The starting design is a nanobody of 122 residues, modelled against a flavobacterial auto-transporter adhesin head GIN domain-containing protein.

Target sequence: MKKIGIIFIGLLMASPLFSQSDVRLSVCGKTTVEISSLDKCRSVEADQDGFKVYGFTVSFETADKKVIKFSLENNEILGDALEAIKKHQPTSIKLSNINLINAGGESVETSDVTIGLK

Starting nanobody: QVQLVESGGGLVQAGASLRLSCAASGSLDVYRILLVGWYRQAPGKQRELVAAIWDIDGDTNYADSVKGRFTISRDRAKNMVYLQMNSLKPEDTAVYYCNFVLSRRGLYTPSWGQGTQVTVSS

Predicted structure:
Amino acid sequence: MKKIGIIFIGLLMASPLFSQSDVRLSVCGKTTVEISSLDKCRSVEADQDGFKVYGFTVSFETADKKVIKFSLENNEILGDALEAIKKHQPTSIKLSNINLINAGGESVETSDVTIGLK
Amino acid sequence: QVQLVESGGGLVQAGASLRLSCAASGSLDVYRILLVGWYRQAPGKQRELVAAIWDIDGDTNYADSVKGRFTISRDRAKNMVYLQMNSLKPEDTAVYYCNFVLSRRGLYTPSWGQGTQVTVSS
């Protein structure tokens, strides 16, 4: 694991080597999950040590092409979001507006992530 | 506002142990605590992470140079954070700062104490 810079705090100079594009997000370590497995594990996780998710928007399209969105201040797909996914059985979900924090306490920009559902 | 006070520093010989404490007080209830940690700064050097605890899951991160020797811990009820430092080396000489990373309305506000000096003689 690469140290979070020489100065973890705000990395101060924010080296290009800590580009947010290098951190990948998953649900329980996977980019495709079974909907039934979400009862056991529903965590939105970074693939690198020293990063944690504190919030995100989860969204999906229903069979009649409506978009359903939930904004969560947690690292798990919980509550009404989980219930809606089970009800509508979408083939994918999108994670966006991700609040990713590094060990220096800084917010890290991330790209939207699509998680396949089966 | 949040106030942080570090204590427990001192002058010790190499191989000794010290325990640092950080007491947090003030208007903590209006903030979400994301991460709490210890940082250090030696003369002429930049401040660096020593150890941190994530509030969301209790996971920890340590600088490679202190793994196995230092242990961070937290008493959430008392708003205390501790750093147990064993097998101290002259290279550990620095001012040690505790830090609470606080969030309110989506803004992140690190809160720092004044620091406590740790000096390790050979």

Numbering is sequential along each chain, not by an antibody scheme, and residues are the binder's unless marked as the target's. All structures and binding effects here are computed rather than measured, and may be mistaken.

The nanobody sits across the target strands carrying Lys52, Tyr54 and Ile101 and their adjoining loops. CDR1 and CDR2 meet target Tyr54, CDR2 aspartates pair with target Lys52, and the framework and CDR3 reach the loop from target Ala103 to Gly105.

Arg32 in CDR1 lies against target Tyr54 and hydrogen-bonds to the backbone of target Tyr54 and Glu73. Does p.Arg32Glu make the binder stick better? No, predicted binding worsens. Glu32 finds no lasting partner, the binder repositions, and Asp57 loses its packing against target Lys52. Glutamate cannot donate arginine's side-chain hydrogen bonds and may be repelled by target Glu73.

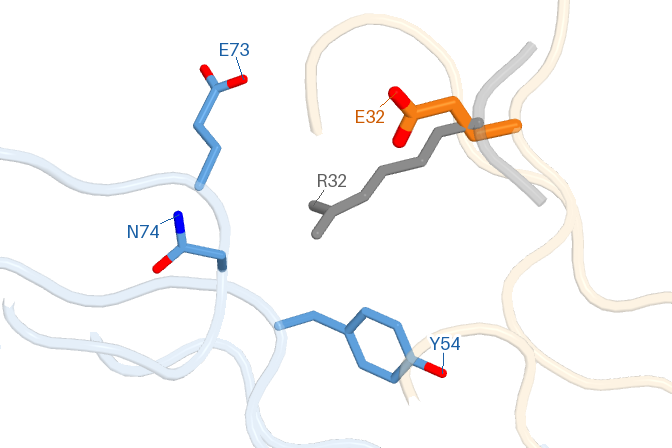
Close-up of p.Arg32Glu with target Tyr54, Glu73 and Asn74, showing the old side chain in gray, the new in orange and the target in blue. The close-ups each come from a single predicted structure, whose polar contacts are dashed; the text goes by what most predictions agree on, which may be fewer bonds.

Val101 in CDR3 rests on target Gly105. Suppose p.Val101Thr is introduced: what happens to binding? It is predicted to improve, and this mutant becomes the running best. Thr101 keeps the contact and Leu107 reaches target Ile101, although Arg32 loses its bond to target Tyr54. A similarly sized but more polar residue may suit the exposed backbone of a glycine loop.

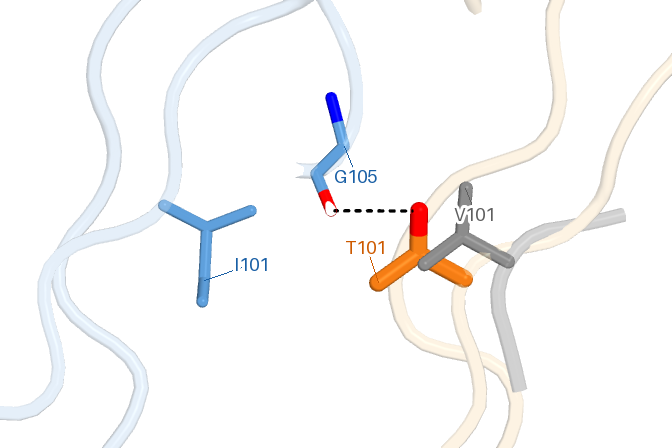
p.Val101Thr with target Ile101 and Gly105.

Trp54 in CDR2 spreads over target Gly50, Phe51, Lys52, Tyr54, Ile101, Asn102 and Ala103. Does p.Trp54Leu reduce affinity? Yes, predicted affinity falls sharply, and the mutant cannot be placed reliably on the target. Leucine probably lacks the broad, flat face needed to cover both strands.

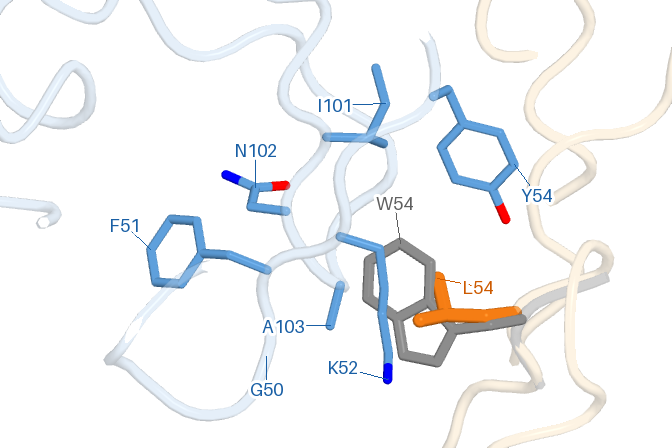
p.Trp54Leu overlaid on the earlier pose, with target Gly50 to Lys52, Tyr54 and Ile101 to Ala103.

Beside Trp54 and its broad patch, Ile56 contacts target Tyr54, Asn74 and Asn75, and Asp59 forms a salt bridge with target Lys52. Do p.Trp54Phe, p.Ile56Phe and p.Asp59Tyr together strengthen binding? No, predicted binding is much worse. Phe54 covers less, Phe56 leaves the asparagines, and Tyr59 trades the salt bridge for contact with target Asp49 and Gly50. The binder moves, and Leu34 loses its backbone hydrogen bond to target Tyr54. Added bulk and lost charge may both contribute.

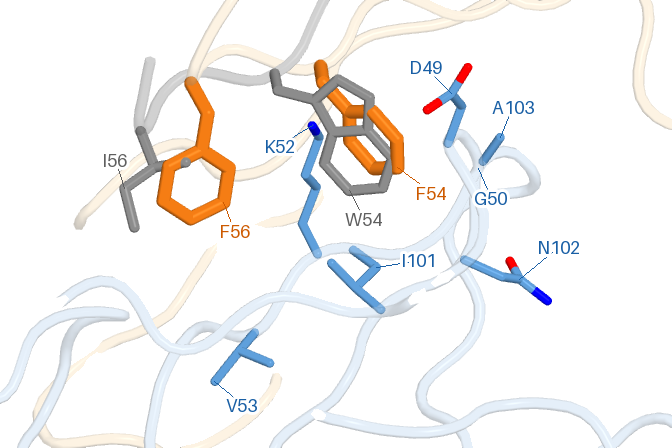
p.Trp54Phe and p.Ile56Phe with target Asp49, Gly50, Lys52, Val53 and Ile101 to Ala103.

Asn61 in CDR2 only grazes target Asp49, Gly50 and Ala103 in the running best. What would p.Asn61Thr do? Binding is expected to improve, and the substitution is carried forward. Thr61 settles against target Ala103, and Ile56 gains contact with target Lys52. Threonine's methyl group plausibly makes a better partner for alanine than an amide does.

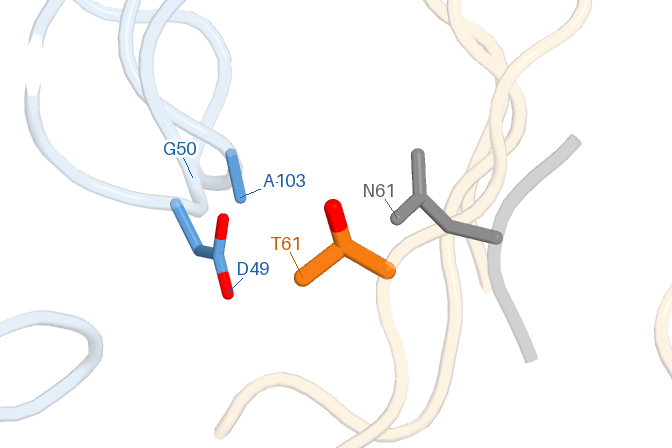
p.Asn61Thr with target Asp49, Gly50 and Ala103.

Trp54 still spans both target strands. Does p.Trp54Phe alone reduce affinity? No, predicted affinity holds about steady, and the running best is unchanged. Phe54 gives up target Phe51 and Ile101 but keeps the rest of the patch, suggesting that one aromatic ring is enough.

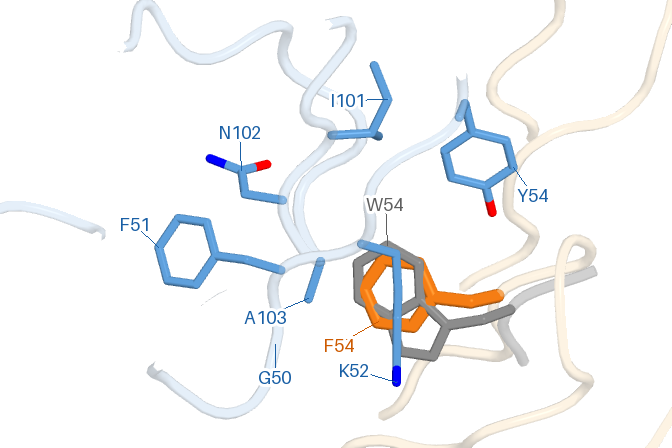
p.Trp54Phe with target Gly50 to Lys52, Tyr54 and Ile101 to Ala103.

In CDR1, Leu34 contacts target Tyr54 and Ile101, and Leu35 touches target Ala103, while Thr101 meets target Gly105. Do p.Leu34Phe, p.Leu35Ala and p.Thr101Lys tighten binding? No, the prediction is far worse, with no dependable bound arrangement. Changing side-chain size at neighbouring contact points may spoil the fit, but no single substitution can be blamed.

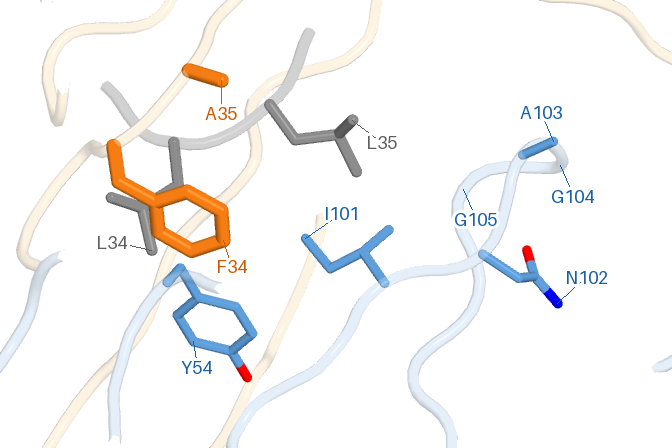
p.Leu34Phe and p.Leu35Ala with target Tyr54 and Ile101 to Gly105.

Leu34, Trp54 and Ile56 all press against target Tyr54. Suppose p.Leu34Val, p.Trp54Leu and p.Ile56Val are combined: what follows? Predicted binding weakens greatly, and the complex becomes uncertain. Each side chain shrinks, probably leaving gaps, though p.Trp54Leu alone was already very damaging.

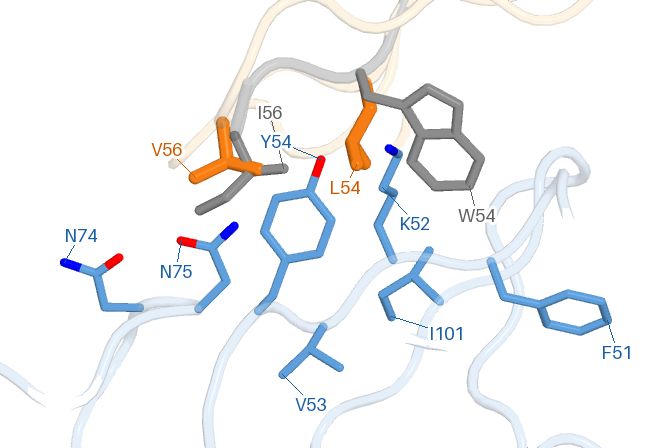
p.Trp54Leu and p.Ile56Val overlaid on the earlier pose, with target Phe51 to Tyr54, Asn74, Asn75 and Ile101.

Asp55 in CDR2 makes a backbone hydrogen bond to target Tyr54. Does p.Asp55Thr lower affinity? No, computed affinity is about the same, and the running best stays. Thr55 keeps the bond, as might be expected of a main-chain interaction.

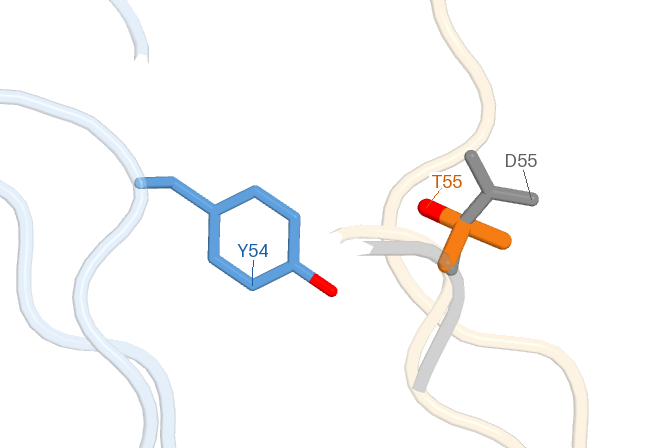
p.Asp55Thr with target Tyr54.

Tyr108 in CDR3 has no persistent target contact. Does p.Tyr108Leu help the binder stick? No, modelled binding is much worse. Leu108 reaches target Tyr54, Ile101 and Ser107, but the binder shifts, and Leu34, Trp54 and Asp55 all lose interactions with target Tyr54. The new contacts seem to come at the expense of more valuable ones.

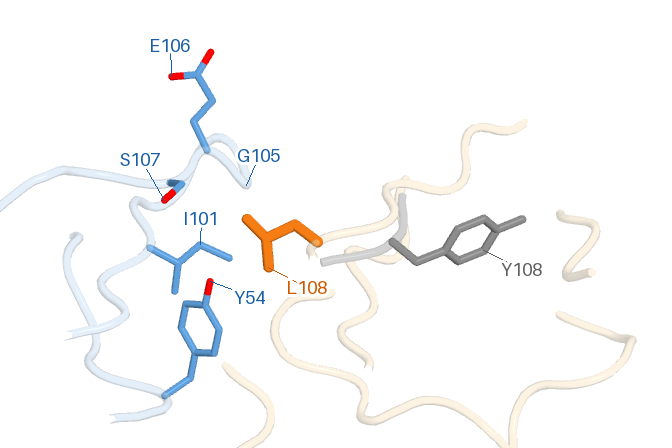
p.Tyr108Leu with target Tyr54, Ile101 and Gly105 to Ser107, the old binder overlaid on the new pose.

Asp57 in CDR2 lies against target Lys52 and forms a salt bridge with it. What would p.Asp57Leu do? Binding is expected to weaken greatly, and no trustworthy placement emerges. Leucine is similar in size but uncharged, so the missing salt bridge is the likely cause.

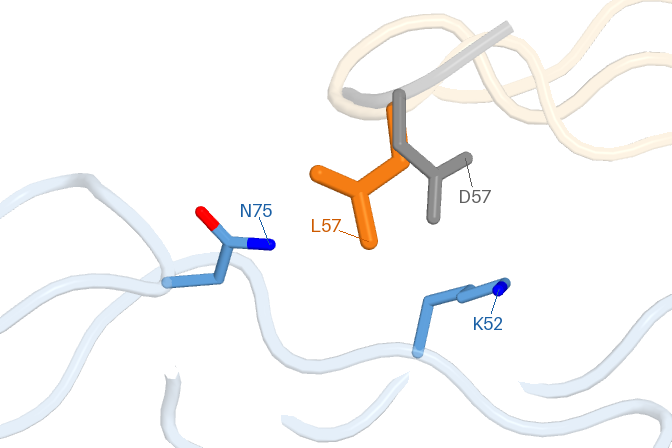
p.Asp57Leu overlaid on the earlier pose, with target Lys52 and Asn75.

Arg32 bonds to the backbone of target Glu73, Leu34 touches target Tyr54 and Ile101, and Thr109 in CDR3 brushes target Gly105. Do p.Arg32Tyr, p.Leu34Asp and p.Thr109Ser reduce affinity? Yes, predicted affinity drops steeply. Tyr32 and Ser109 make no stable contact, and Asp34 keeps target Tyr54 but loses target Ile101. A charge on this hydrophobic patch may be costly, though its effect is not isolated.

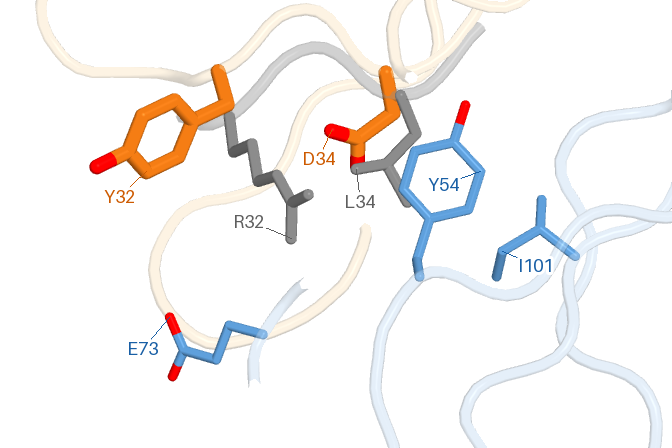
p.Leu34Asp and p.Arg32Tyr with target Tyr54, Glu73 and Ile101.

Trp54 covers the two target strands, Thr61 touches target Ala103, and Tyr108 has no regular partner. Do p.Trp54Phe, p.Thr61His and p.Tyr108Leu together improve binding? Yes, predicted binding improves, making this mutant the running best. Phe54 keeps most of the patch, His61 contacts target Gly50 and Ala103, and Leu108 meets target Ile101, Glu106 and Ser107. Arg32 regains target Tyr54, and framework Tyr39 moves its hydrogen bond from target Ala103 to Gly104. Leu108 now stays off target Tyr54, perhaps because the smaller Phe54 or the new His61 alters the seating. The gain belongs to the combination.

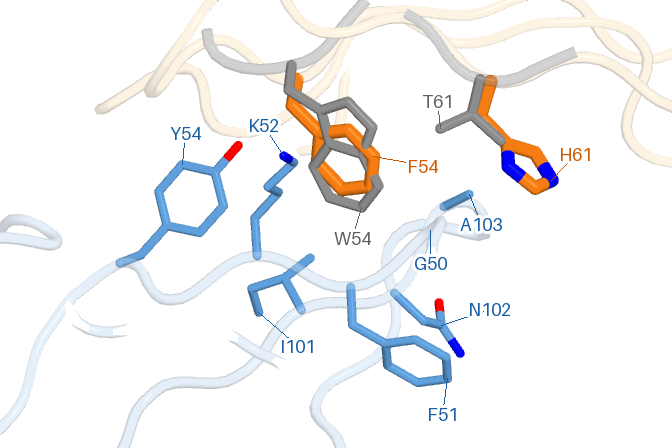
p.Trp54Phe and p.Thr61His with target Gly50 to Lys52, Tyr54 and Ile101 to Ala103.

Asp57 retains its salt bridge to target Lys52. Suppose p.Asp57Asn is introduced: how does binding respond? It is predicted to weaken greatly. Asn57 only skims the lysine, and Arg32, Leu34 and Phe54 lose interactions with target Tyr54. Asparagine nearly matches aspartate in shape, which points to the charge as what matters.

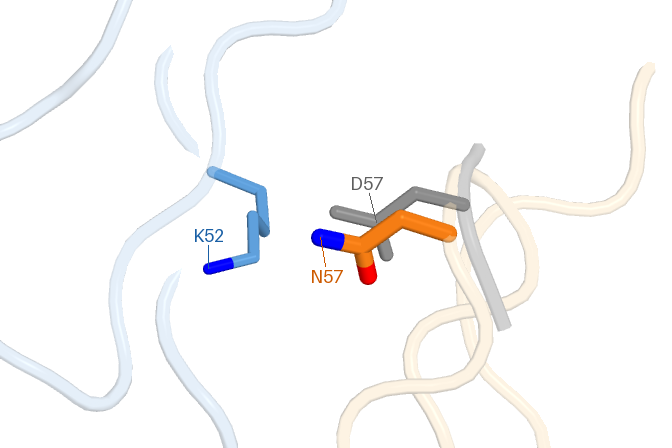
p.Asp57Asn with target Lys52.

Leu34 bonds through its backbone to target Tyr54 and nestles against that residue and target Ile101. Does p.Leu34Phe reduce affinity? Yes, predicted affinity decreases. Phe34 keeps these contacts and His61 gains a hydrogen bond to target Asp49, but Leu108 loses target Ile101 and Asp59 approaches the like charge of target Asp49. The larger ring may crowd its neighbours.

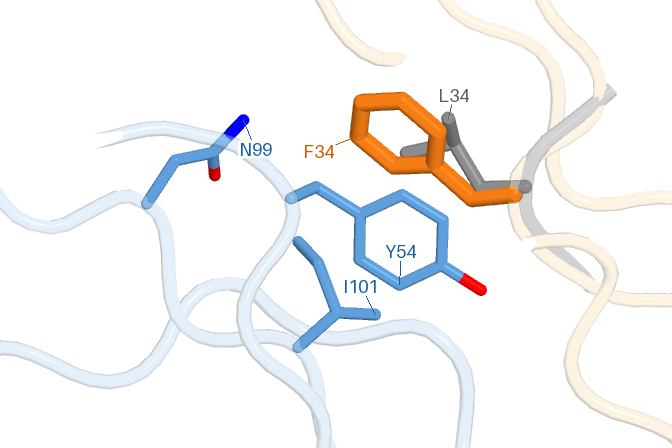
p.Leu34Phe with target Tyr54, Asn99 and Ile101, the old binder overlaid on the new pose.

Phe54 lies across target Gly50, Lys52, Tyr54, Asn102 and Ala103. Does p.Phe54Leu strengthen binding? No, predicted binding is far worse. Leu54 holds only target Gly50 and Lys52, while Leu34 and Asp55 lose their backbone bonds to target Tyr54. Again, an aromatic face seems necessary to bridge the strands.

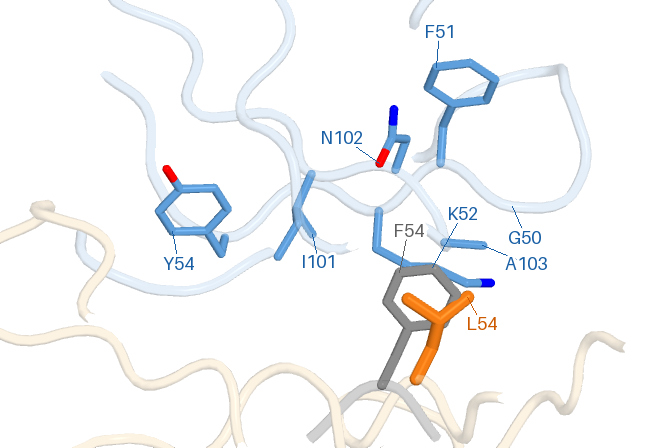
p.Phe54Leu with target Gly50 to Lys52, Tyr54 and Ile101 to Ala103.

Ala52 in CDR2 makes glancing contact with target Ala103. What would p.Ala52Phe do? Binding is expected to weaken greatly. Phe52 touches that alanine more fully, but Leu34 and Tyr39 lose their hydrogen bonds to target Tyr54 and Gly104, respectively. The ring probably wedges the surfaces apart.

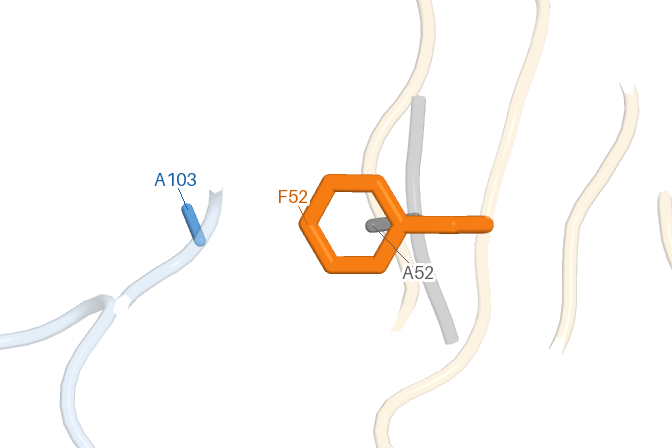
p.Ala52Phe with target Ala103.

The best design overall carries p.Trp54Phe, p.Asn61His (by way of threonine), p.Val101Thr and p.Tyr108Leu. It is predicted to bind far better than the start, with a confidently modelled interface.

Final nanobody: QVQLVESGGGLVQAGASLRLSCAASGSLDVYRILLVGWYRQAPGKQRELVAAIFDIDGDTHYADSVKGRFTISRDRAKNMVYLQMNSLKPEDTAVYYCNFTLSRRGLLTPSWGQGTQVTVSS

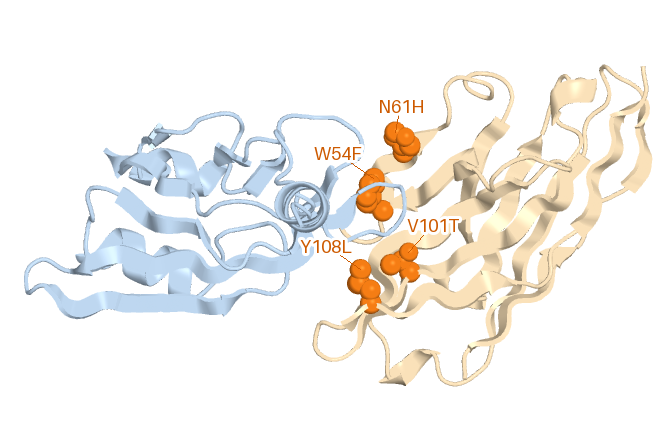
The final complex, with the target in pale blue, the binder in pale orange and side chains that differ from the start as orange spheres.

The predictions favor a binder built around target Tyr54 and Lys52. On the binder, that means an aromatic ring at 54, either tryptophan or phenylalanine, and a negative charge at 57, with Asp59 also pairing with the lysine. They favor arginine at 32, leucine at 34 and a small residue at 52. Threonine suits 101, and threonine or, in the final combination, histidine suits 61. Leu108 is favored only alongside Phe54 and His61, while 55 tolerates aspartate or threonine.

The predictions argue against leucine at 54, neutral residues at 57, glutamate at 32 and phenylalanine at 34 or 52. They also warn against gaining a contact at the cost of the backbone hydrogen bond from Leu34 to target Tyr54, whose loss repeatedly accompanies much weaker predicted binding.